Side-chain substitutions in a nanobody against a DUF4258 protein

The starting design is a 122-residue nanobody that sits against helices and strands of a DUF4258 domain-containing protein from Cyanophyceae. Its CDR2 loop lays hydrophobic side chains on the target's strands, while acidic residues in CDR1 and CDR3 meet basic ones on the target. All structures and binding effects described here are computed predictions, not laboratory measurements.

Target sequence: MEFEFSHHALEESKKRGIPLELVEAVLANPQQVFKQNEAITVYQSQVTFDNGKKYLIRIFMNTMVDPKKIVTLYRTSQIKRYWRVE

Starting binder sequence: DVQLVESGGGLVQPGGSLRLSCAASGFTFSDYEMGWFRQAPGKEREFIGAIDFIFGITWYAYSEKGRFTISRDNSKNTLYLQMNSLRPEDTAVYYCAAGDPEGDFEKDVDYWGQGTLVTVSS

This is the structural model for those sequences.
Amino acid sequence: MEFEFSHHALEESKKRGIPLELVEAVLANPQQVFKQNEAITVYQSQVTFDNGKKYLIRIFMNTMVDPKKIVTLYRTSQIKRYWRVE
Amino acid sequence: DVQLVESGGGLVQPGGSLRLSCAASGFTFSDYEMGWFRQAPGKEREFIGAIDFIFGITWYAYSEKGRFTISRDNSKNTLYLQMNSLRPEDTAVYYCAAGDPEGDFEKDVDYWGQGTLVTVSS
């Protein structure tokens, strides 16, 4: 997948302790992918961090531009709130 | 220093409306989930609702469904609570709260306001 980071997304990755390698790994094999709106697609996966705690990594991608652009991202323990079930 | 300052509380008659405001400073407002809690006399503090930091999506405690509306204005660093159809059981101190979206907002509030009293009485 061809994409680039926005300046804001790079800042959020550093601030929240989410290595860029992890972001790339989630994008390469996301557990869930869905549209938030016309422009934004969410890529998300559950990941256990070094502290033993499980987080949901949520990556917000503008897929209406080329290359696609990561707008923002974060991790959250509120997995049930955001996890899609069918 | 982080500050959350609530305003808009007061005395209102049953069936009335109030709009509470929470002015935030000392942190990047747009990076936080924001929400409201209340504490009635003799009761534990209870969650009312919250609003996320990316799209302004709200969620509410089941008991207040449909009467209260949460909004935020990131340009003014301000959180709002619109309360309609107020009842005597809504009498409480209302607290503004901020939480890191990494945490579980209902359980892991990072910053609390001092509270504003709302009294619903004839």

Numbering runs sequentially along each chain and follows no antibody scheme. Binder Phe53, Ile54 and Phe55 together cover target Gln36, Phe60 and Tyr74. Binder Glu33, Asp100 and Glu102 form salt bridges with target Arg81, Arg16 and Arg75, respectively. Every substitution is in the binder, and each mutant is compared with the reference, meaning the best design so far.

Q: Is Glu33→Asp with Gly103→Tyr expected to be affinity-enhancing or affinity-reducing?

A: Expected to be enhancing, and this mutant becomes the reference. In CDR1, the shorter Asp33 keeps a hydrogen bond to target Gln78 but gives up the one to Tyr82 and the salt bridge with Arg81. In CDR3, Tyr103 retains glycine's backbone hydrogen bond to target Gln78, and neighboring Glu102 gains contact with target Tyr55. Replacing glycine may steady the loop, but neither substitution can be credited separately.

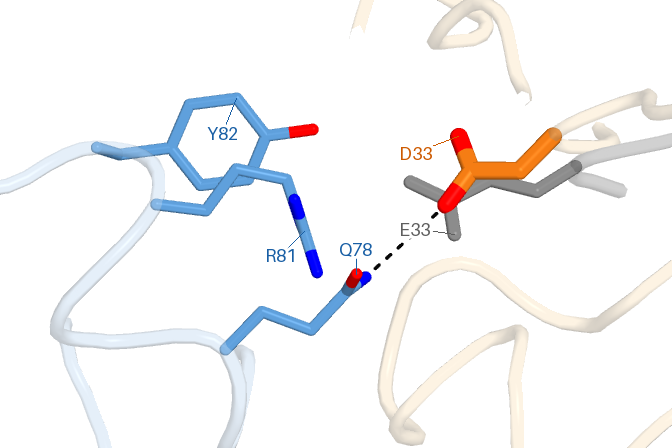
Glu33→Asp beside target Gln78, Arg81 and Tyr82, with the old side chain gray, the new one orange and target residues blue. Only one of the repeated predictions is pictured each time, with dashes for its possible hydrogen bonds; the description keeps to bonds found in a majority of the models.

Q: Thinking about Asp104→Tyr for the binder. Worth it?

A: Probably not; binding is predicted to fall sharply. Asp104 in CDR3 only grazes target Ser77, Gln78 and Arg81, yet the mutant cannot be placed reliably on the target. Such light contacts do not explain the loss, though a small acidic residue may help shape the loop.

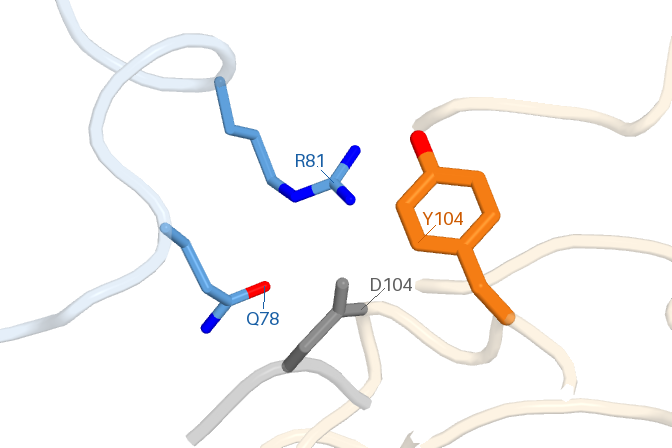
Asp104→Tyr overlaid on the reference pose, near target Gln78 and Arg81.

Q: Is Asp52→Lys with Pro101→Lys expected to increase the binder's affinity for the target?

A: No; a large decrease is expected. In the reference, Asp52 of CDR2 rests against target Tyr82 and hydrogen-bonds to it. Pro101 of CDR3 lies against target Tyr74 and makes backbone hydrogen bonds to Thr76 and Gln78. The mutant has no dependable bound arrangement. Long, positive side chains plausibly suit this arginine-rich surface poorly, although either substitution could be responsible.

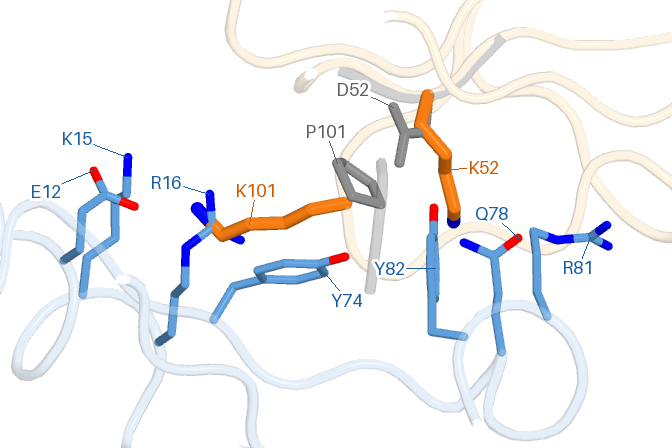
Asp52→Lys and Pro101→Lys overlaid on the reference pose, with target residues including Arg16, Tyr74, Arg81 and Tyr82.

Q: What's Pro101→Gln likely to do to binding?

A: Likely diminish it greatly. With this substitution alone, the binder's position becomes uncertain. Proline's ring both touches target Tyr74 and restricts the binder's backbone, so a flexible glutamine may fail to hold CDR3 in shape for its hydrogen bonds to target Thr76 and Gln78.

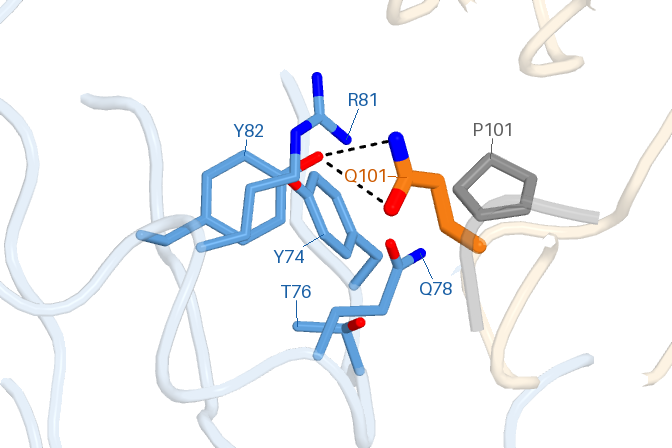
Pro101→Gln with target Tyr74, Thr76, Gln78, Arg81 and Tyr82.

Q: Is Phe53→Trp expected to enhance affinity or reduce it?

A: Expected to enhance it, and Trp53 joins the reference. This CDR2 position leans on target Tyr74 both before and after the substitution. Since the partner stays the same, the gain may come from the broader indole ring covering that surface more fully.

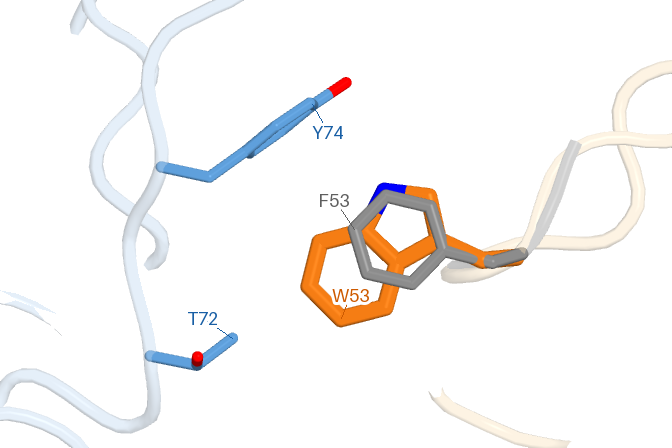
Phe53→Trp with target Thr72 and Tyr74.

Q: Would Trp53→Phe together with Glu102→Leu be worth making?

A: Probably not; a steep fall in binding is predicted. Glu102 in the reference's CDR3 forms salt bridges with target Arg16 and Arg75, nestles against Tyr55 and Arg75, and hydrogen-bonds through its backbone to Ser77. The mutant finds no convincing fit. Restoring Phe53 merely recreates the previous reference, which points to Leu102, a side chain with no charge to offer the arginines.

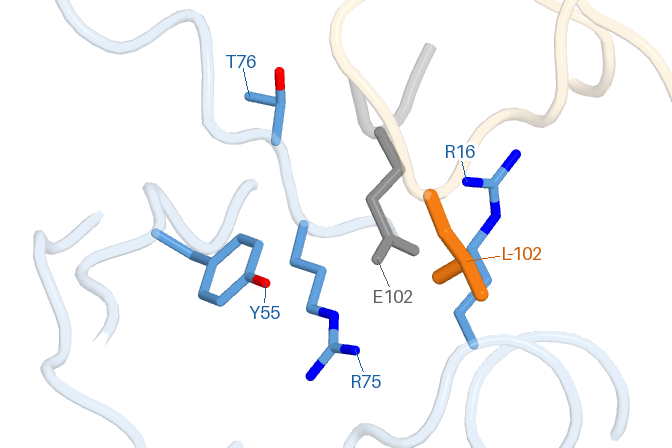
Glu102→Leu with target Arg16, Tyr55, Arg75 and Thr76.

Q: Is Ile54→Phe with Phe55→Leu expected to raise affinity for the target?

A: Yes, an increase is expected, and both substitutions enter the reference. Where Ile54 touches target Phe60, Phe54 also reaches Val71 and Thr72. The smaller Leu55 keeps contact with target Gln36 and Phe60 but lets go of Ile40. Shifting the aromatic ring along CDR2 seems to fit this largely hydrophobic patch better, though the gain belongs to the pair.

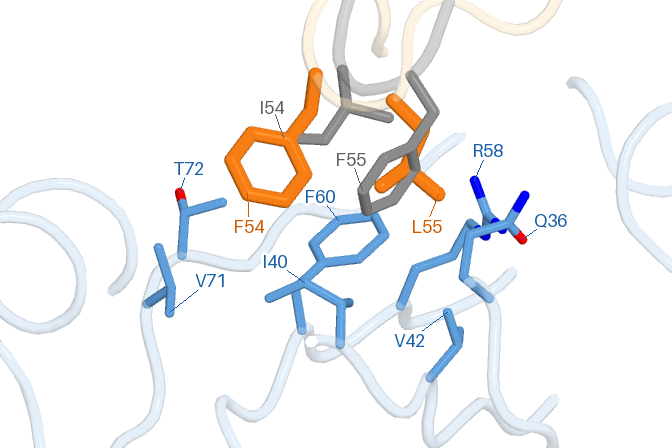
Ile54→Phe and Phe55→Leu with target residues including Gln36, Ile40, Phe60, Val71 and Thr72.

Q: What are Trp59→Gln and Glu102→Gln together likely to do to binding?

A: Likely diminish it. Gln59 in CDR2 keeps tryptophan's contact with target Arg81 and adds a hydrogen bond. Gln102 preserves the backbone bonds to target Ser77 but loses the salt bridges with Arg16 and Arg75 and the close fit against Tyr55 and Arg75.

Elsewhere, target Arg81 gains a salt bridge with binder Asp33 and a backbone hydrogen bond with binder Ile57, while losing its salt bridge with binder Glu106. Binder Asp100 also loses its bridge to target Arg16. The lost charge pairing may outweigh the new bonds, but the substitutions are not separated.

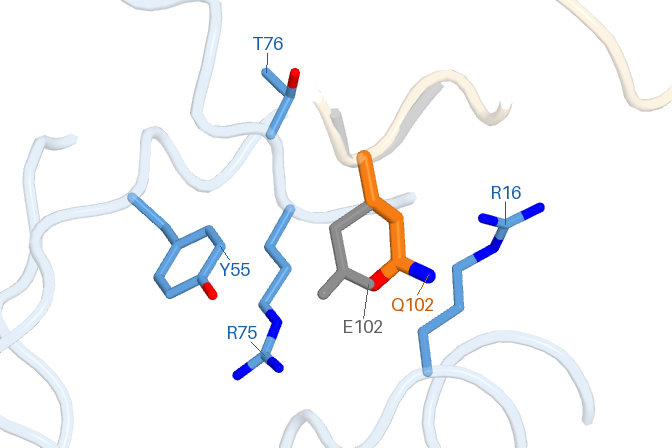
Glu102→Gln with target Arg16, Tyr55, Arg75 and Thr76.

Q: Is Glu106→Trp expected to be affinity-enhancing or affinity-reducing?

A: Expected to be reducing. Glu106 in CDR3 forms a salt bridge with target Arg81, whereas Trp106 makes no lasting contact with the target. The bigger side chain apparently gains nothing to repay the lost charge pair.

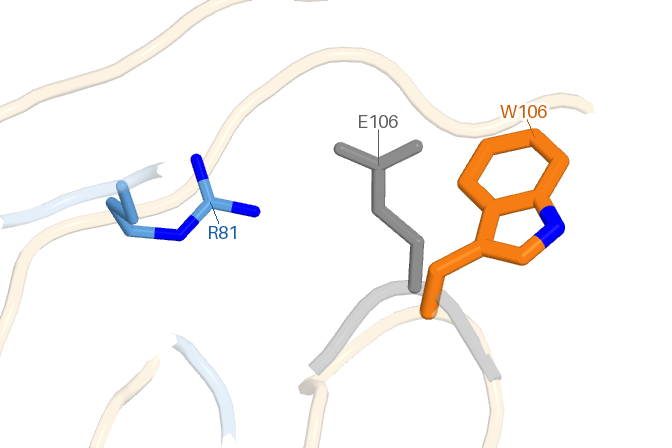
Glu106→Trp with target Arg81.

Q: Thinking about Glu102→Met plus Phe105→Glu. Worth it?

A: Probably not; binding is predicted to drop a long way. No trustworthy complex emerges. Methionine cannot reproduce Glu102's salt bridges with target Arg16 and Arg75, and a new acid elsewhere in CDR3 does not rescue the mutant. Phe105 only brushes target Gln78, but it might support the loop, so its replacement could also contribute.

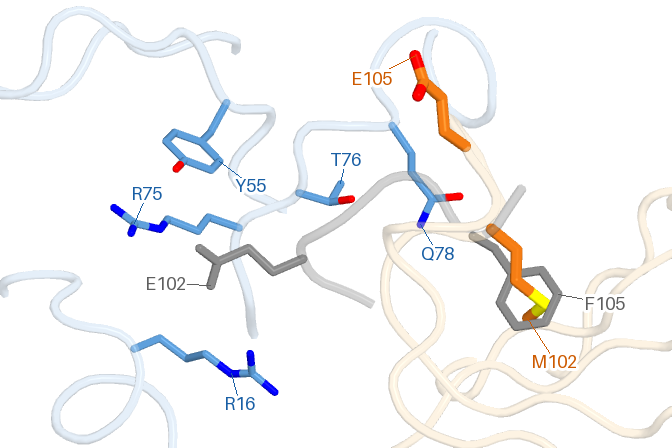
Glu102→Met and Phe105→Glu overlaid on the reference pose, with target Arg16, Tyr55, Arg75, Thr76 and Gln78.

Q: Is Asp52→Thr with Glu102→Gln expected to increase affinity?

A: No; a large decrease is expected. Thr52 still touches target Tyr82 but lacks aspartate's hydrogen bond to it. Gln102 keeps the backbone bonds to target Ser77 and stays against Arg75, with a hydrogen bond replacing that salt bridge, but loses its contacts with Arg16 and Tyr55. Binder Asp100 also loses its bridge to target Arg16, while binder Leu55 picks up target Ile40. Neutral polar groups seem poor substitutes for these acids, though each one's share is unknown.

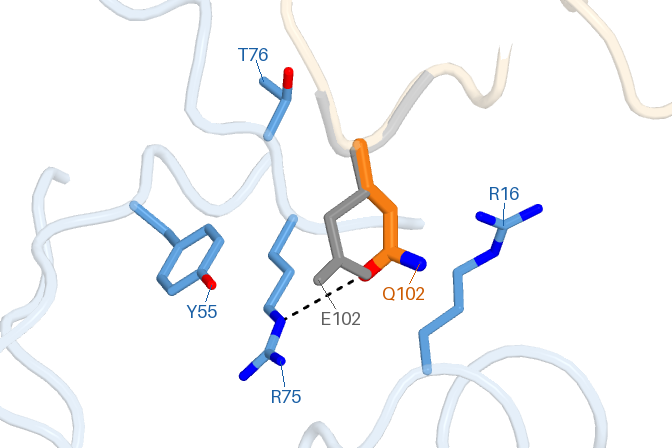
Glu102→Gln beside target Arg16, Tyr55, Arg75 and Thr76.

Q: What's Ile57→Leu with Glu102→Asn likely to do to binding?

A: Likely weaken it severely. Ile57 in CDR2 sits against target Tyr82 in the reference, and the mutant's placement is too uncertain to show new contacts. Asparagine is neutral and shorter than glutamate, so it is probably a poor partner for target Arg16 and Arg75. Leucine's different branching may add a cost of its own.

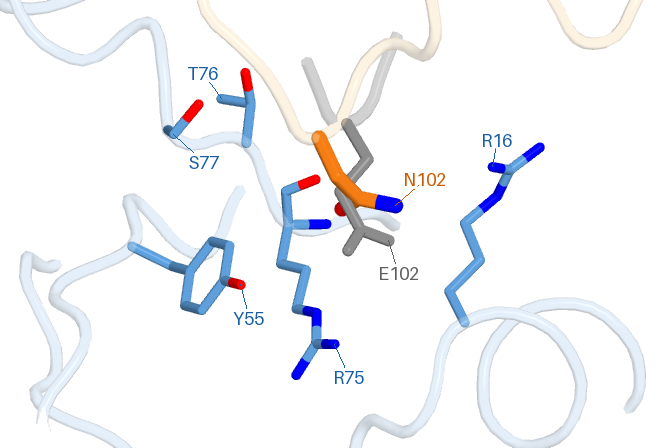
Glu102→Asn with target Arg16, Tyr55, Arg75, Thr76 and Ser77.

Q: Is Glu102→His with Glu106→Trp expected to enhance or reduce affinity?

A: Expected to reduce it greatly. The pair removes CDR3 acids that engage target Arg16, Arg75 and Arg81, and no clear binding mode remains. Glu106→Trp alone has a smaller predicted cost, suggesting that the mostly neutral histidine does further harm.

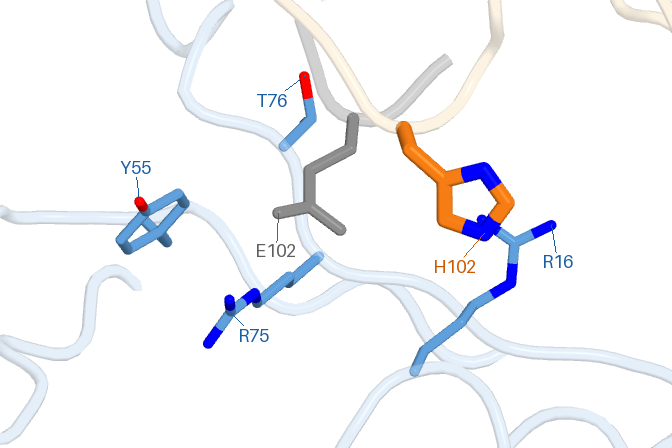
Glu102→His with target Arg16, Tyr55, Arg75 and Thr76.

Q: Is Pro101→Met worth making in the binder?

A: Probably not; much weaker binding is predicted. Methionine could in principle offer target Tyr74 a nonpolar surface, as proline does, yet the mutant does not dock convincingly. As with glutamine, the missing backbone constraint is a plausible cause.

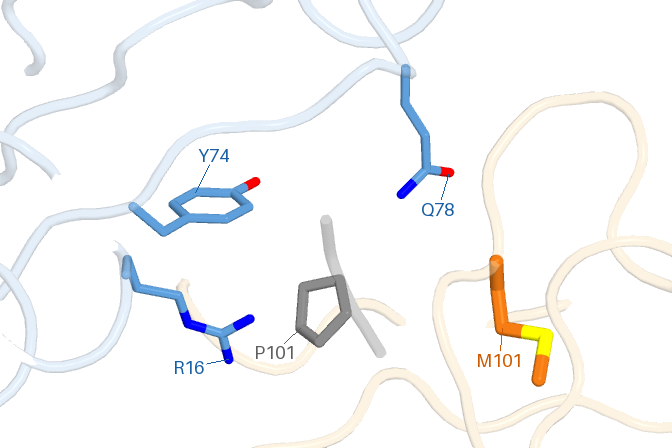
Pro101→Met overlaid on the reference pose, with target Arg16, Tyr74 and Gln78.

Q: Is Asp31→Leu with Phe54→Tyr expected to increase affinity for the target?

A: No; a large decrease is expected. Asp31 in CDR1 lies near the like charge of target Glu12, so removing it might look helpful, but the mutant has no well-defined position on the target. Tyr54 may push a hydroxyl into the patch formed by target Phe60, Val71 and Thr72, or Leu31 may suit its charged surroundings poorly. This pair cannot distinguish those explanations.

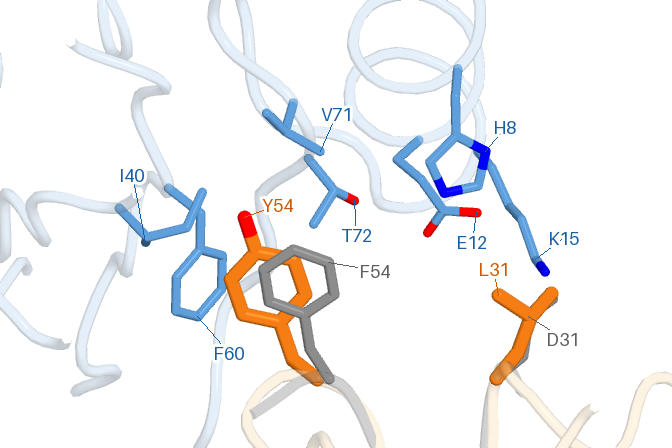
Asp31→Leu and Phe54→Tyr overlaid on the reference pose, with target residues including Glu12, Lys15, Phe60, Val71 and Thr72.

Q: What's Pro101→Leu likely to do to binding?

A: Likely diminish it sharply. Proline's contact with target Tyr74 and its backbone bonds to Thr76 and Gln78 give way to an uncertain complex. Leucine fares like methionine and glutamine, suggesting that proline's shape matters more here than hydrophobicity.

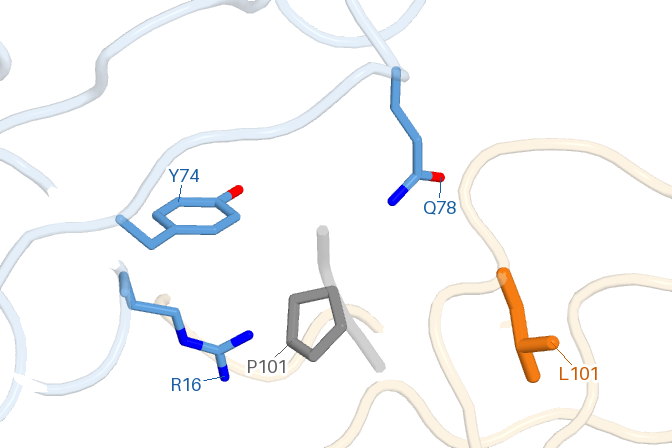
Pro101→Leu overlaid on the reference pose, with target Arg16, Tyr74 and Gln78.

The best design of the series carries Glu33→Asp, Phe53→Trp, Ile54→Phe, Phe55→Leu and Gly103→Tyr. It is predicted to bind far better than the start, and its interface is modelled with confidence.

Final binder sequence: DVQLVESGGGLVQPGGSLRLSCAASGFTFSDYDMGWFRQAPGKEREFIGAIDWFLGITWYAYSEKGRFTISRDNSKNTLYLQMNSLRPEDTAVYYCAAGDPEYDFEKDVDYWGQGTLVTVSS

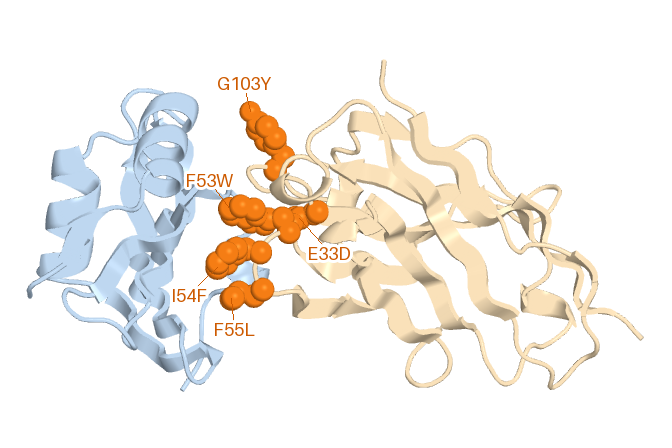
The whole final complex, with the target pale blue, the binder pale orange and side chains that differ from the start as orange spheres.

Against this target, the predictions favor a hydrophobic CDR2 over the strands. Binder Trp53 supplies a broad ring for target Thr72 and Tyr74, and the Phe54 and Leu55 pair covers the surface around target Phe60. Nearby, binder Asp52 and Ile57 meet target Tyr82 and binder Trp59 meets target Arg81, though none is varied alone. Binder Asp33 and Tyr103, both hydrogen-bonded to target Gln78, are favored together.

In CDR3, the predictions favor a constrained, acidic loop: proline at 101, glutamate at 102 for target Arg16 and Arg75, aspartate at 104, and glutamate at 106 for target Arg81, with binder Asp100 also pairing with target Arg16. They argue against replacing the proline or trading the acids at 102, 104 and 106 for neutral or bulky side chains, even where direct contact looks slight.